# Design review: a helical minibinder for a Stage 0 sporulation protein A homolog

The binder covers a surface of the Stage 0 sporulation protein A homolog formed by one helix, the start of another and the neighbouring loops. Hydrophobic side chains fill the middle, with aspartates at one edge.

Target sequence: MYNLLVVDDDVDILNINQIYFSNIGFNVYTSETAKDAMDIVESIVLDCIILDISLPDIDGYKMCNDIKEKVNIPIIFLSNYEHEEEKVRGFLAGGDDYITKPYSLKELELRIYARMRQYKNITSVPNVLKFSALVINVNSRKVTFDGESIDLTTMEFEILLFLAENKEQVFSKIEIYNQVWKMPDIGDQHTVQVHIAQMRKKINSLSREHQYIQTVWGKGYKFVP

Starting binder, 63 residues: MDKKKKILKKLFEKAKREIRQLKEAVEKKKKNGKNYKGIKRELRKVIEKLRLVIELLFFLIRQ

A model of the two together, with the target as the first chain:
């Protein structure tokens, strides 16, 4: 049984989500404020968080950062923001998915399952991938180069793992988004580009002689062991 | 089960009342030539909430 937290200052929205997701087998926790939400995060082992950031009285980006410092679980934003810049900001703050209102309960359900599967699959894969000096420990989610730790975000790690498991294969930004986010592309290719740029910078700071993530101009990206 | 349906019915009736009140407020300001954008934003929020209640009700009926 999965533990879901829904954060929204509208009690009616909380009640609607609680009824729906409880009926399909979730333990649903609700919060009207960032403070109460953080208390729940610290006391309950949660599987996913739905965070409505479209209301001016909740600092959703700061809250997302604070949660990600404490736990490694998917966070899905609900927003009235339709602009590309706001979607990019949400992903840079650590958000795993972004849904523009109006939304349906079924759409939200599908995205919750997709993100939880992604997190579960990472922790359930029992292997270590080694490519010369680069070591990817899937179970511990640690990446090292010559024993030195490379600190990746969850989505940076997911992209690296996907490419490394499919070494030498070229994937477009859209293909990477669909495979890593496990949903139809609701944003643009910029999200993938930002994450790859950050990950590449972190890896290249230690791996100066070999480029593990290579751009194939006009086509996408590949992992080269 | 019955408790969940009672909550949904209350939410549905509340949303209907809020929509009626907001529509009347928009019409009043429109007649007086006043700005009603803030009320329209609130009406949109209530309509979105009502769509979720309807979706939830149909989900529960099919069970």
């Amino acid at each position: 049984m999965y533990n879901l937290l829904v954060v929204d200052d509208d009690v009616d929205i909380l009640n609607i989500n609680q009824i729906y997701f409880s009926n399909i087998g979730f333990n649903v926790y609700t919060s009207e404020t960032a403070k109460d939400a953080m208390d729940i995060v610290e006391s309950i082992v949660l599987d996913c968080i739905i965070l409505d950031i479209s209301l001016p009285d909740i600092d959703g980006y700061k809250m997302c950062n604070d949660i990600k410092e404490k736990v490694n679980i998917p966070i899905i934003f609900l927003s009235n923001y339709e602009h590309e810049e706001e979607k990019v900001r949400g992903f840079l703050a650590g958000g795993d998915d972004y849904i523009t209102k109006p939304y349906s309960l079924k759409e939200l359900e599908l995205r919750i399952y997709a993100r939880m599967r992604q997190y579960k699959n990472i922790t359930s894969v029992p292997n270590v991938l080694k490519f010369s000096a680069l070591v990817i420990n899937v179970n511990s989610r640690k990446v090292t180069f010559d024993g030195e730790s490379i600190d990746l975000t969850t989505m940076e790690f997911e992209i690296l793992l996907f490419l490394a498991e499919n070494k030498e294969q070229v994937f477009s930004k859209i293909e990477i988004y669909n495979q890593v986010w496990k949903m139809p592309d609701i944003g643009d290719q910029h999200t993938v580009q930002v994450h790859i740029a950050q990950m590449r910078k972190k890896i290249n700071s230690l791996s100066r002689e070999h480029q593990y993530i290579q751009t194939v101009w006009g086509k996408g990206y590949k992992f080269v062991p | 089960m019955d408790k969940k349906k009672k909550i949904l019915k209350k939410l549905f009736e509340k949303a209907k009342r809020e929509i009626r009140q907001l529509k009347e407020a928009v019409e009043k300001k429109k007649k007086n030539g006043k700005n009603y954008k803030g009320i329209k934003r609130e009406l949109r929020k209530v309509i979105e909430k009502l769509r979720l209640v309807i979706e939830l009700l149909f989900f529960l009926i099919r069970q």

All structures and binding outcomes here are calculated, and none has been measured.

The binder's second helix lays Leu52, Val53, Leu56 and Phe59 along the target's hydrophobic strip, which includes Ile16, Ile19 and Tyr20, while its first helix runs alongside. Every substitution is in the binder. Each mutant is built from and compared with the template, the best design at that point.

## 1. Lys14→Tyr

Lys14→Tyr is predicted to leave binding about the same, and the template stays. Tyrosine trades a salt bridge with target Asp12 for a hydrogen bond to target Asn15. Binder Leu11 loses contact with Asp12, but binder Arg17 now pairs with that aspartate, which may compensate.

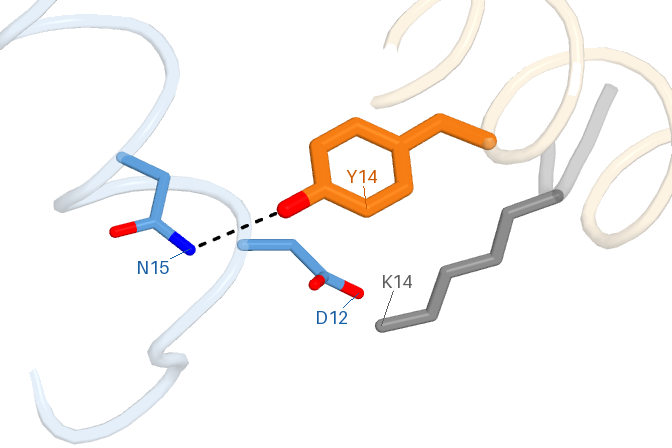
Lys14→Tyr near target Asp12 and Asn15, with the old binder overlaid on the new pose, the old side chain gray, the new one orange and target residues blue. In every panel, a dashed line is a polar contact in that particular model; the text counts only contacts that most of the models share.

## 2. Lys45→Val

Predicted binding is essentially unchanged by Lys45→Val, which is not kept. Neither side chain holds a lasting contact with the target, and binder Lys49 gives up its packing against target Asp12 at no evident cost.

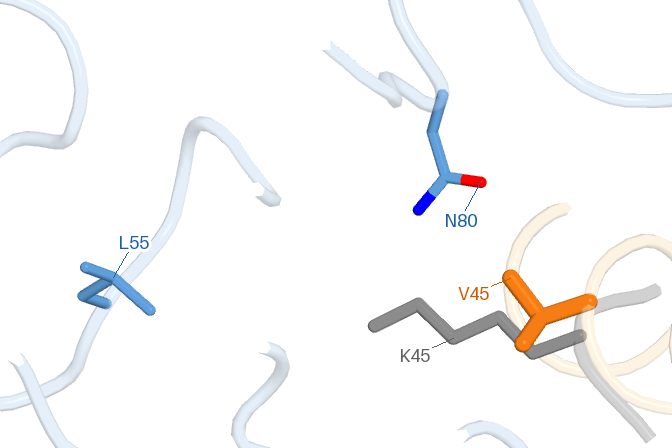
Lys45→Val with target Leu55 and Asn80.

## 3. Leu56→Met

Leu56→Met is predicted to impair binding and is dropped. Leucine rests against target Ile16, Ile19 and Tyr20; methionine keeps the last two but exchanges Ile16 for Leu105. Both are hydrophobic, so the longer, flexible chain probably fits this central site less well.

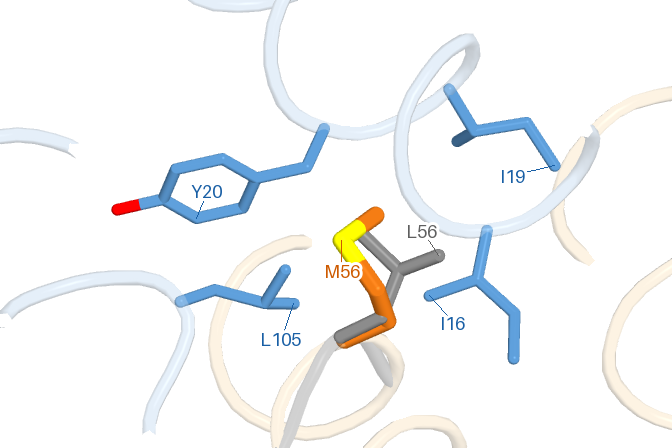
Leu56→Met among target Ile16, Ile19, Tyr20 and Leu105.

## 4. Lys28→Arg

With Lys28→Arg, predicted binding holds level and the template is unchanged. This first-helix position lies away from the target, and the substitution preserves its charge.

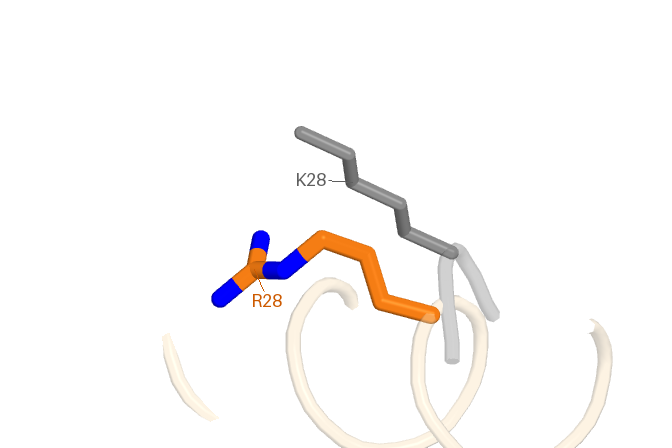
Lys28→Arg, with no target residue near enough to draw.

## 5. Leu11→Ala

Leu11→Ala makes no real difference to predicted binding and is not retained. Alanine still touches target Asp12, while binder Ile7 and Leu60 gain contacts with target Asn15 and Ile19, respectively. In this template, a small nonpolar side chain seems sufficient.

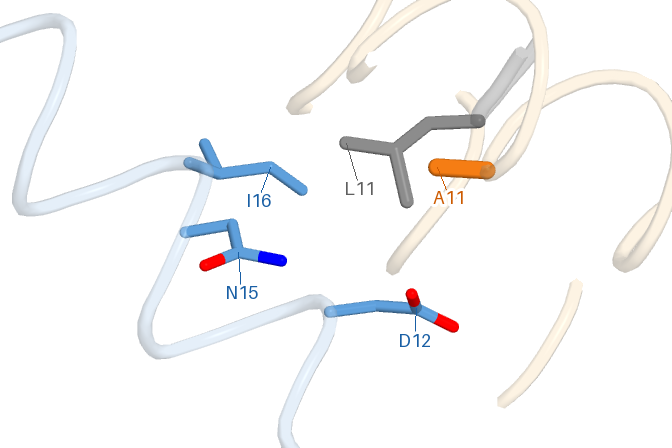
Leu11→Ala near target Asp12, Asn15 and Ile16.

## 6. Ala15→Leu

Ala15→Leu is predicted to improve binding and becomes the template. Alanine made no regular contact with the target, and leucine only grazes its Asp12. The gains lie elsewhere: binder Leu11 reaches target Ile16, Lys45 meets target Asn80, and Lys49 lies against target Asp10. The larger side chain may act indirectly, adjusting how the two binder helices sit together.

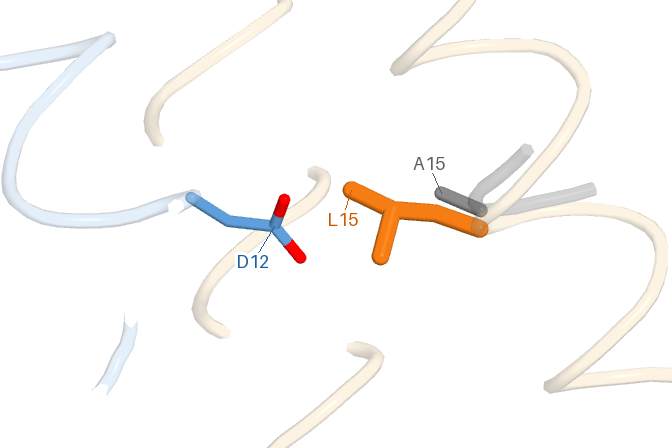
Ala15→Leu beside target Asp12.

## 7. Asp2→Glu

Asp2→Glu is predicted to be neutral and is set aside. Neither acidic residue engages the target. The contact between binder Lys45 and target Asn80 disappears without penalty, suggesting that it contributes little.

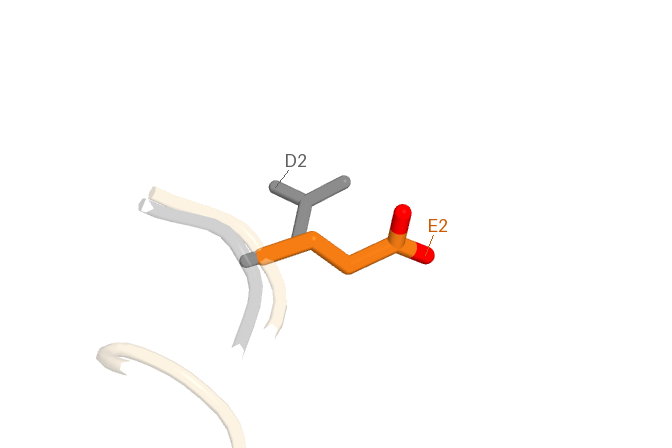
Asp2→Glu, with no target residue within drawing range.

## 8. Met1→Val + Arg51→Lys

Met1→Val + Arg51→Lys leaves predicted binding much as it was, so the template stands. Position 1 is off the interface in both designs. Arg51 only brushes target Pro102, and the shorter lysine loses that marginal contact; Lys45 again leaves target Asn80.

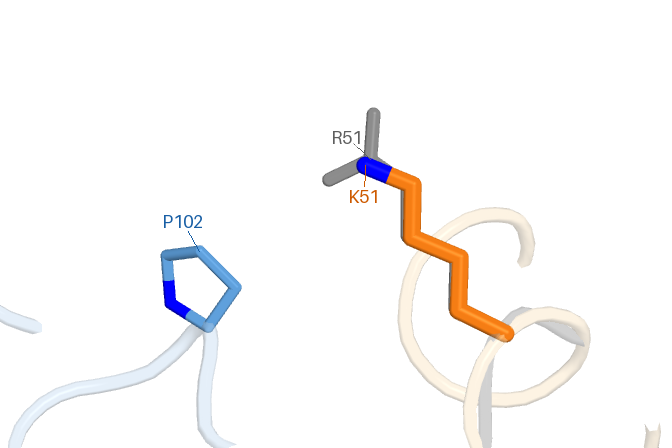
Arg51→Lys near target Pro102.

## 9. Lys49→Val + Leu56→Tyr

Lys49→Val + Leu56→Tyr is predicted to impair binding severely and is discarded. The mutant cannot be placed reliably on the target, so its contacts are unknown. Valine cannot form the salt bridges that Lys49 made with target Asp10 and Asp12, and tyrosine may crowd the site that leucine occupied against target Ile16, Ile19 and Tyr20. Either or both could be responsible.

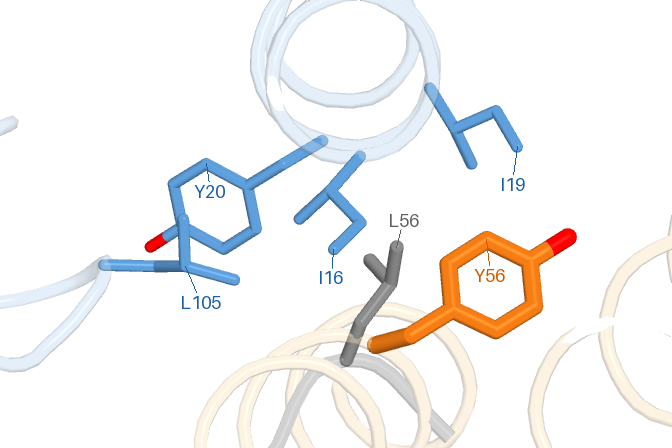
Leu56→Tyr, laid onto the template's pose, with target Ile16, Ile19, Tyr20 and Leu105.

## 10. Leu11→Phe

Leu11→Phe is predicted to impair binding, and leucine stays. The ring meets target Asn15 instead of Asp12 and Ile16. Binder Lys4 trades target Ile19 for a hydrogen bond to target Asn23, and binder Glu18 comes close to the like-charged Asp12. Since alanine was tolerated earlier, the likely problem is bulk that shifts the first helix.

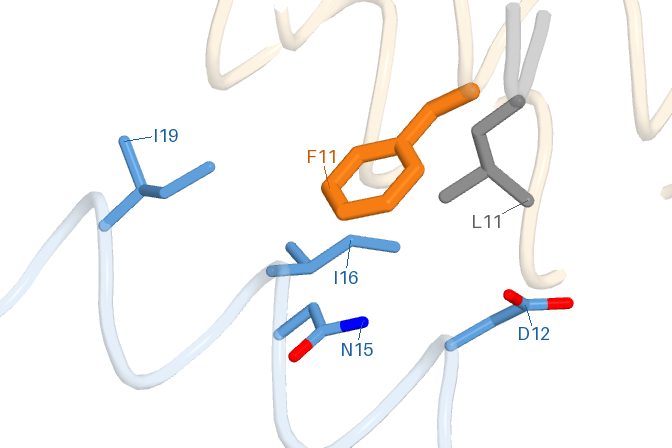
Leu11→Phe with target Asp12, Asn15, Ile16 and Ile19.

## 11. Leu11→Asp

For Leu11→Asp the prediction is greatly impaired binding, and the mutant is dropped. Aspartate keeps neither of leucine's contacts with target Asp12 and Ile16. A carboxylate is probably repelled by the first and poorly matched to the second, which would explain why it fares so much worse than the similarly small alanine.

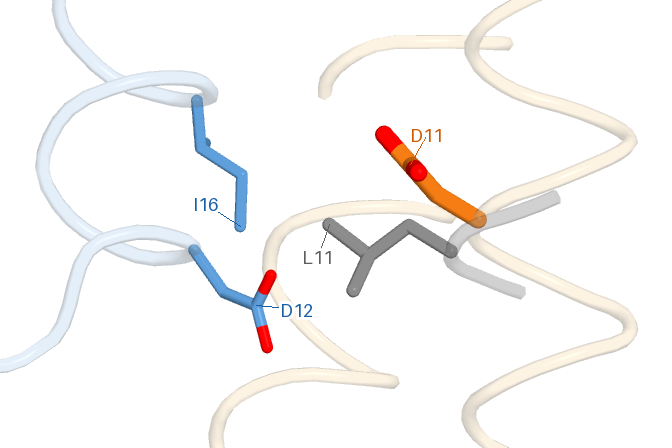
Leu11→Asp near target Asp12 and Ile16.

## 12. Val53→Met

Val53→Met is predicted to impair binding and is not carried forward. Valine sits against target Ile16, whereas methionine only skims it. Binder Leu8 and Leu11 lose target Ile19 and Ile16, respectively, and binder Glu18 approaches target Asp12. The longer chain appears to disturb the seating of the first helix.

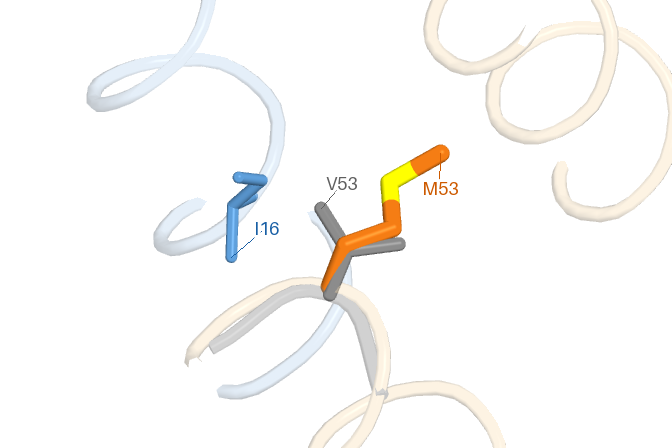
Val53→Met beside target Ile16.

## 13. Lys49→Arg

Lys49→Arg is predicted to impair binding, so lysine remains. Arginine preserves the salt bridges to target Asp10 and Asp12 and the contact with Ile13. Among other shifts, binder Glu48 leaves target Pro102, while binder Ile7 gains target Asn15 and Ile19. These contacts do not clearly explain the outcome, but charge alone seems insufficient here.

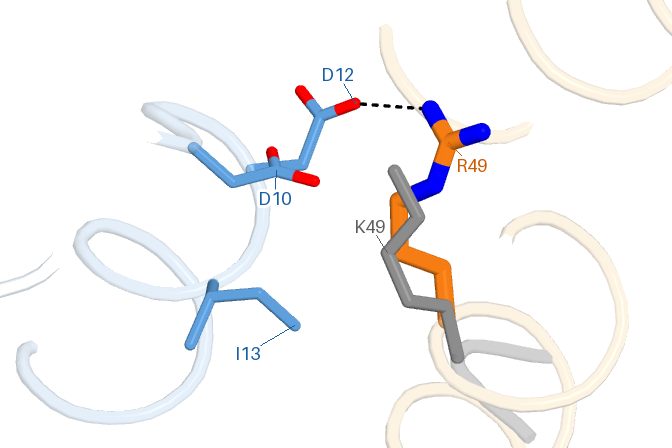
Lys49→Arg with target Asp10, Asp12 and Ile13.

## 14. Lys45→His + Glu48→Leu

Together, Lys45→His + Glu48→Leu are predicted to improve binding, and both enter the template. Where lysine touched target Asn80, histidine hydrogen-bonds to target Asp10 and rests against Ile13. Glutamate met only target Pro102, but leucine spans Lys101, Pro102 and Tyr103, plausibly because a nonpolar side chain suits the rings and hydrocarbon of this loop. Neither substitution is tested alone, so their shares are unknown.

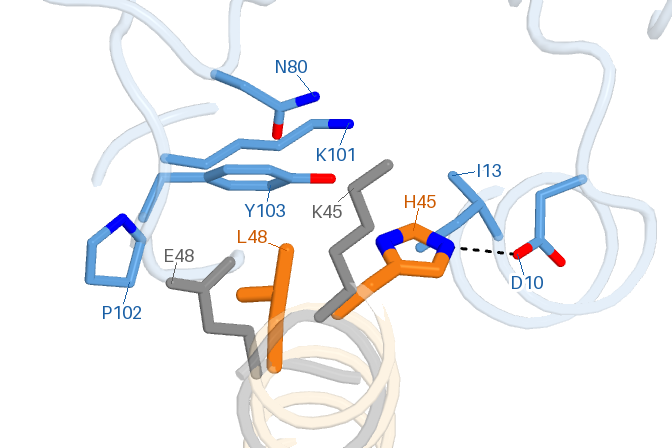
Lys45→His + Glu48→Leu with target Asp10, Ile13, Asn80, Lys101, Pro102 and Tyr103.

## 15. Lys30→Pro

Lys30→Pro is predicted to impair binding and is discarded. Neither residue contacts the target, but proline lacks the backbone NH that a helix needs and may distort the first one. Contacts along that helix do shift: Ile7 meets target Ile19, Lys14 lies against target Asp12, and Glu18 moves unfavourably close to the same aspartate.

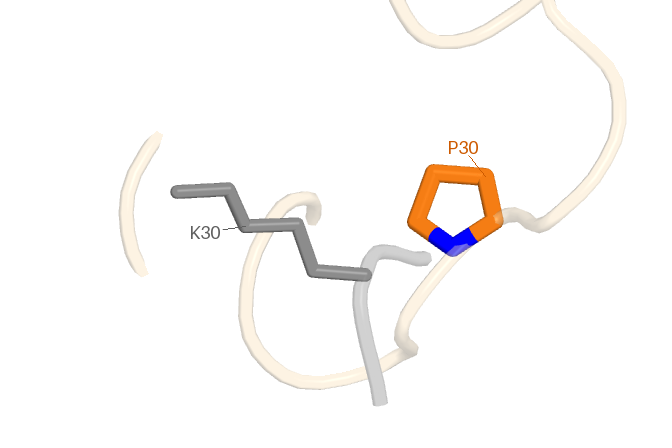
Lys30→Pro, with the old binder overlaid on the new pose and no target residue close enough to show.

## 16. Lys49→Gly + Arg51→Lys

A large impairment of binding is predicted for Lys49→Gly + Arg51→Lys, and the template is retained. Glycine loses the salt bridges to target Asp10 and Asp12 and makes only glancing contact with Ile13 and Ile16. Lys51 now meets target Tyr103 and Ser104, while binder Leu8 leaves target Ile19. Arg51→Lys was tolerated in mutant 8, so glycine, which also tends to destabilize helices, is the likelier cause.

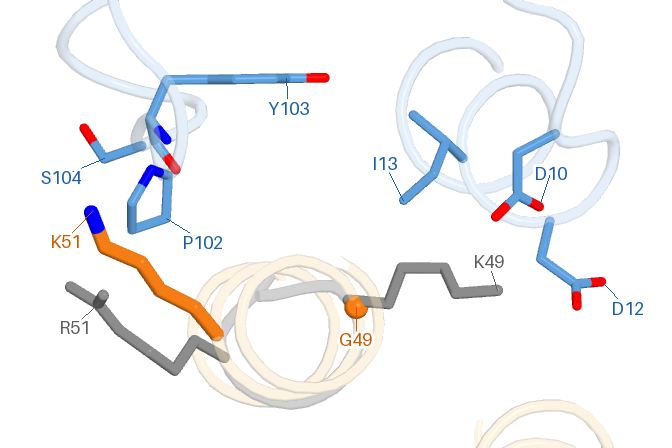
Lys49→Gly + Arg51→Lys with target Asp10, Asp12, Ile13, Pro102, Tyr103 and Ser104.

## 17. Leu15→Val + Leu56→Trp

Leu15→Val + Leu56→Trp is predicted to impair binding sharply and is not kept. No trustworthy binding arrangement emerges. Tryptophan may be too large for leucine's place against target Ile16, Ile19 and Tyr20, echoing the tyrosine-containing mutant. However, valine also removes the helpful Leu15, so the effects cannot be separated.

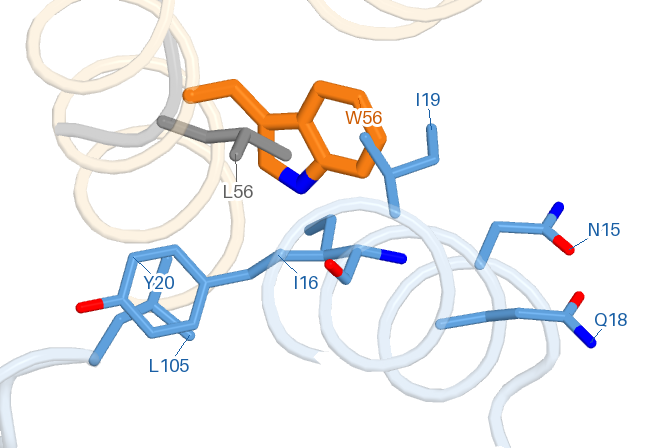
Leu56→Trp, laid onto the template's pose, with target Asn15, Ile16, Gln18, Ile19, Tyr20 and Leu105.

## 18. Lys14→Arg + Leu56→Ala

Lys14→Arg + Leu56→Ala is predicted to improve binding, and both are adopted. Arginine maintains the salt bridge with target Asp12. Alanine gives up target Ile16 and Ile19 and only brushes Tyr20 and Leu105. Meanwhile, binder Lys4 hydrogen-bonds to target Ser22, Ile7 reaches target Ile19, and Leu60 meets target Asn23. Less bulk at position 56 may let the helices settle closer, consistent with the larger residues tried there, though arginine could also contribute.

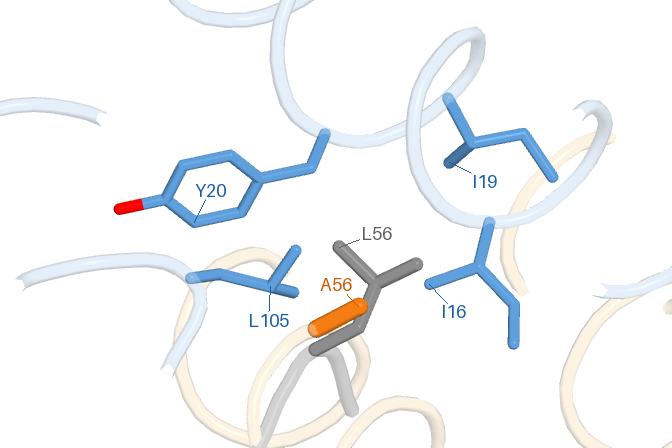
Leu56→Ala with target Ile16, Ile19, Tyr20 and Leu105.

## What the predictions favor on this target

The best design is mutant 18, carrying Lys14→Arg + Ala15→Leu + Lys45→His + Glu48→Leu + Leu56→Ala. It is predicted to bind far better than the start, with a confidently modelled interface.

Final binder: MDKKKKILKKLFERLKREIRQLKEAVEKKKKNGKNYKGIKRELRHVILKLRLVIEALFFLIRQ

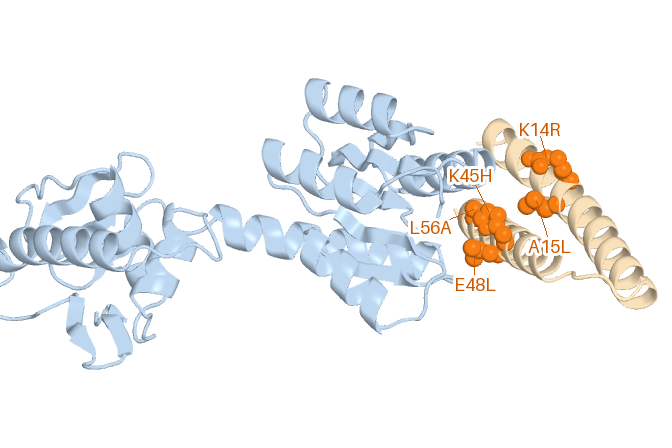
The final complex, with the target pale blue, the binder pale orange and side chains that differ from the start as orange spheres.

The predictions favor compact nonpolar side chains over the target's hydrophobic strip. Binder Leu11, Leu52 and Val53 cover target Ile16; Lys4, Ile7 and Leu8 meet Ile19; and Phe59 covers Tyr20, Asn23 and Ile24. Position 56 does best as alanine, alongside Arg14, while leucine at 15 appears to support the interface indirectly.

At the acidic edge, they favor binder Lys49 bridging target Asp10 and Asp12, with His45 bonding to Asp10. Arg14 also pairs with Asp12, although position 14 tolerates tyrosine. Across the interface, binder Leu48 covers the target loop from Lys101 to Tyr103, and Glu55 hydrogen-bonds to the backbone of target Leu105 and Lys106. Glu55, Leu52 and Phe59 are never varied, so their importance is inferred from contacts alone.

The predictions argue against replacing Lys49, even with arginine, against negative charge at 11, against longer or aromatic side chains at 11, 53 and 56, and against proline within the first helix.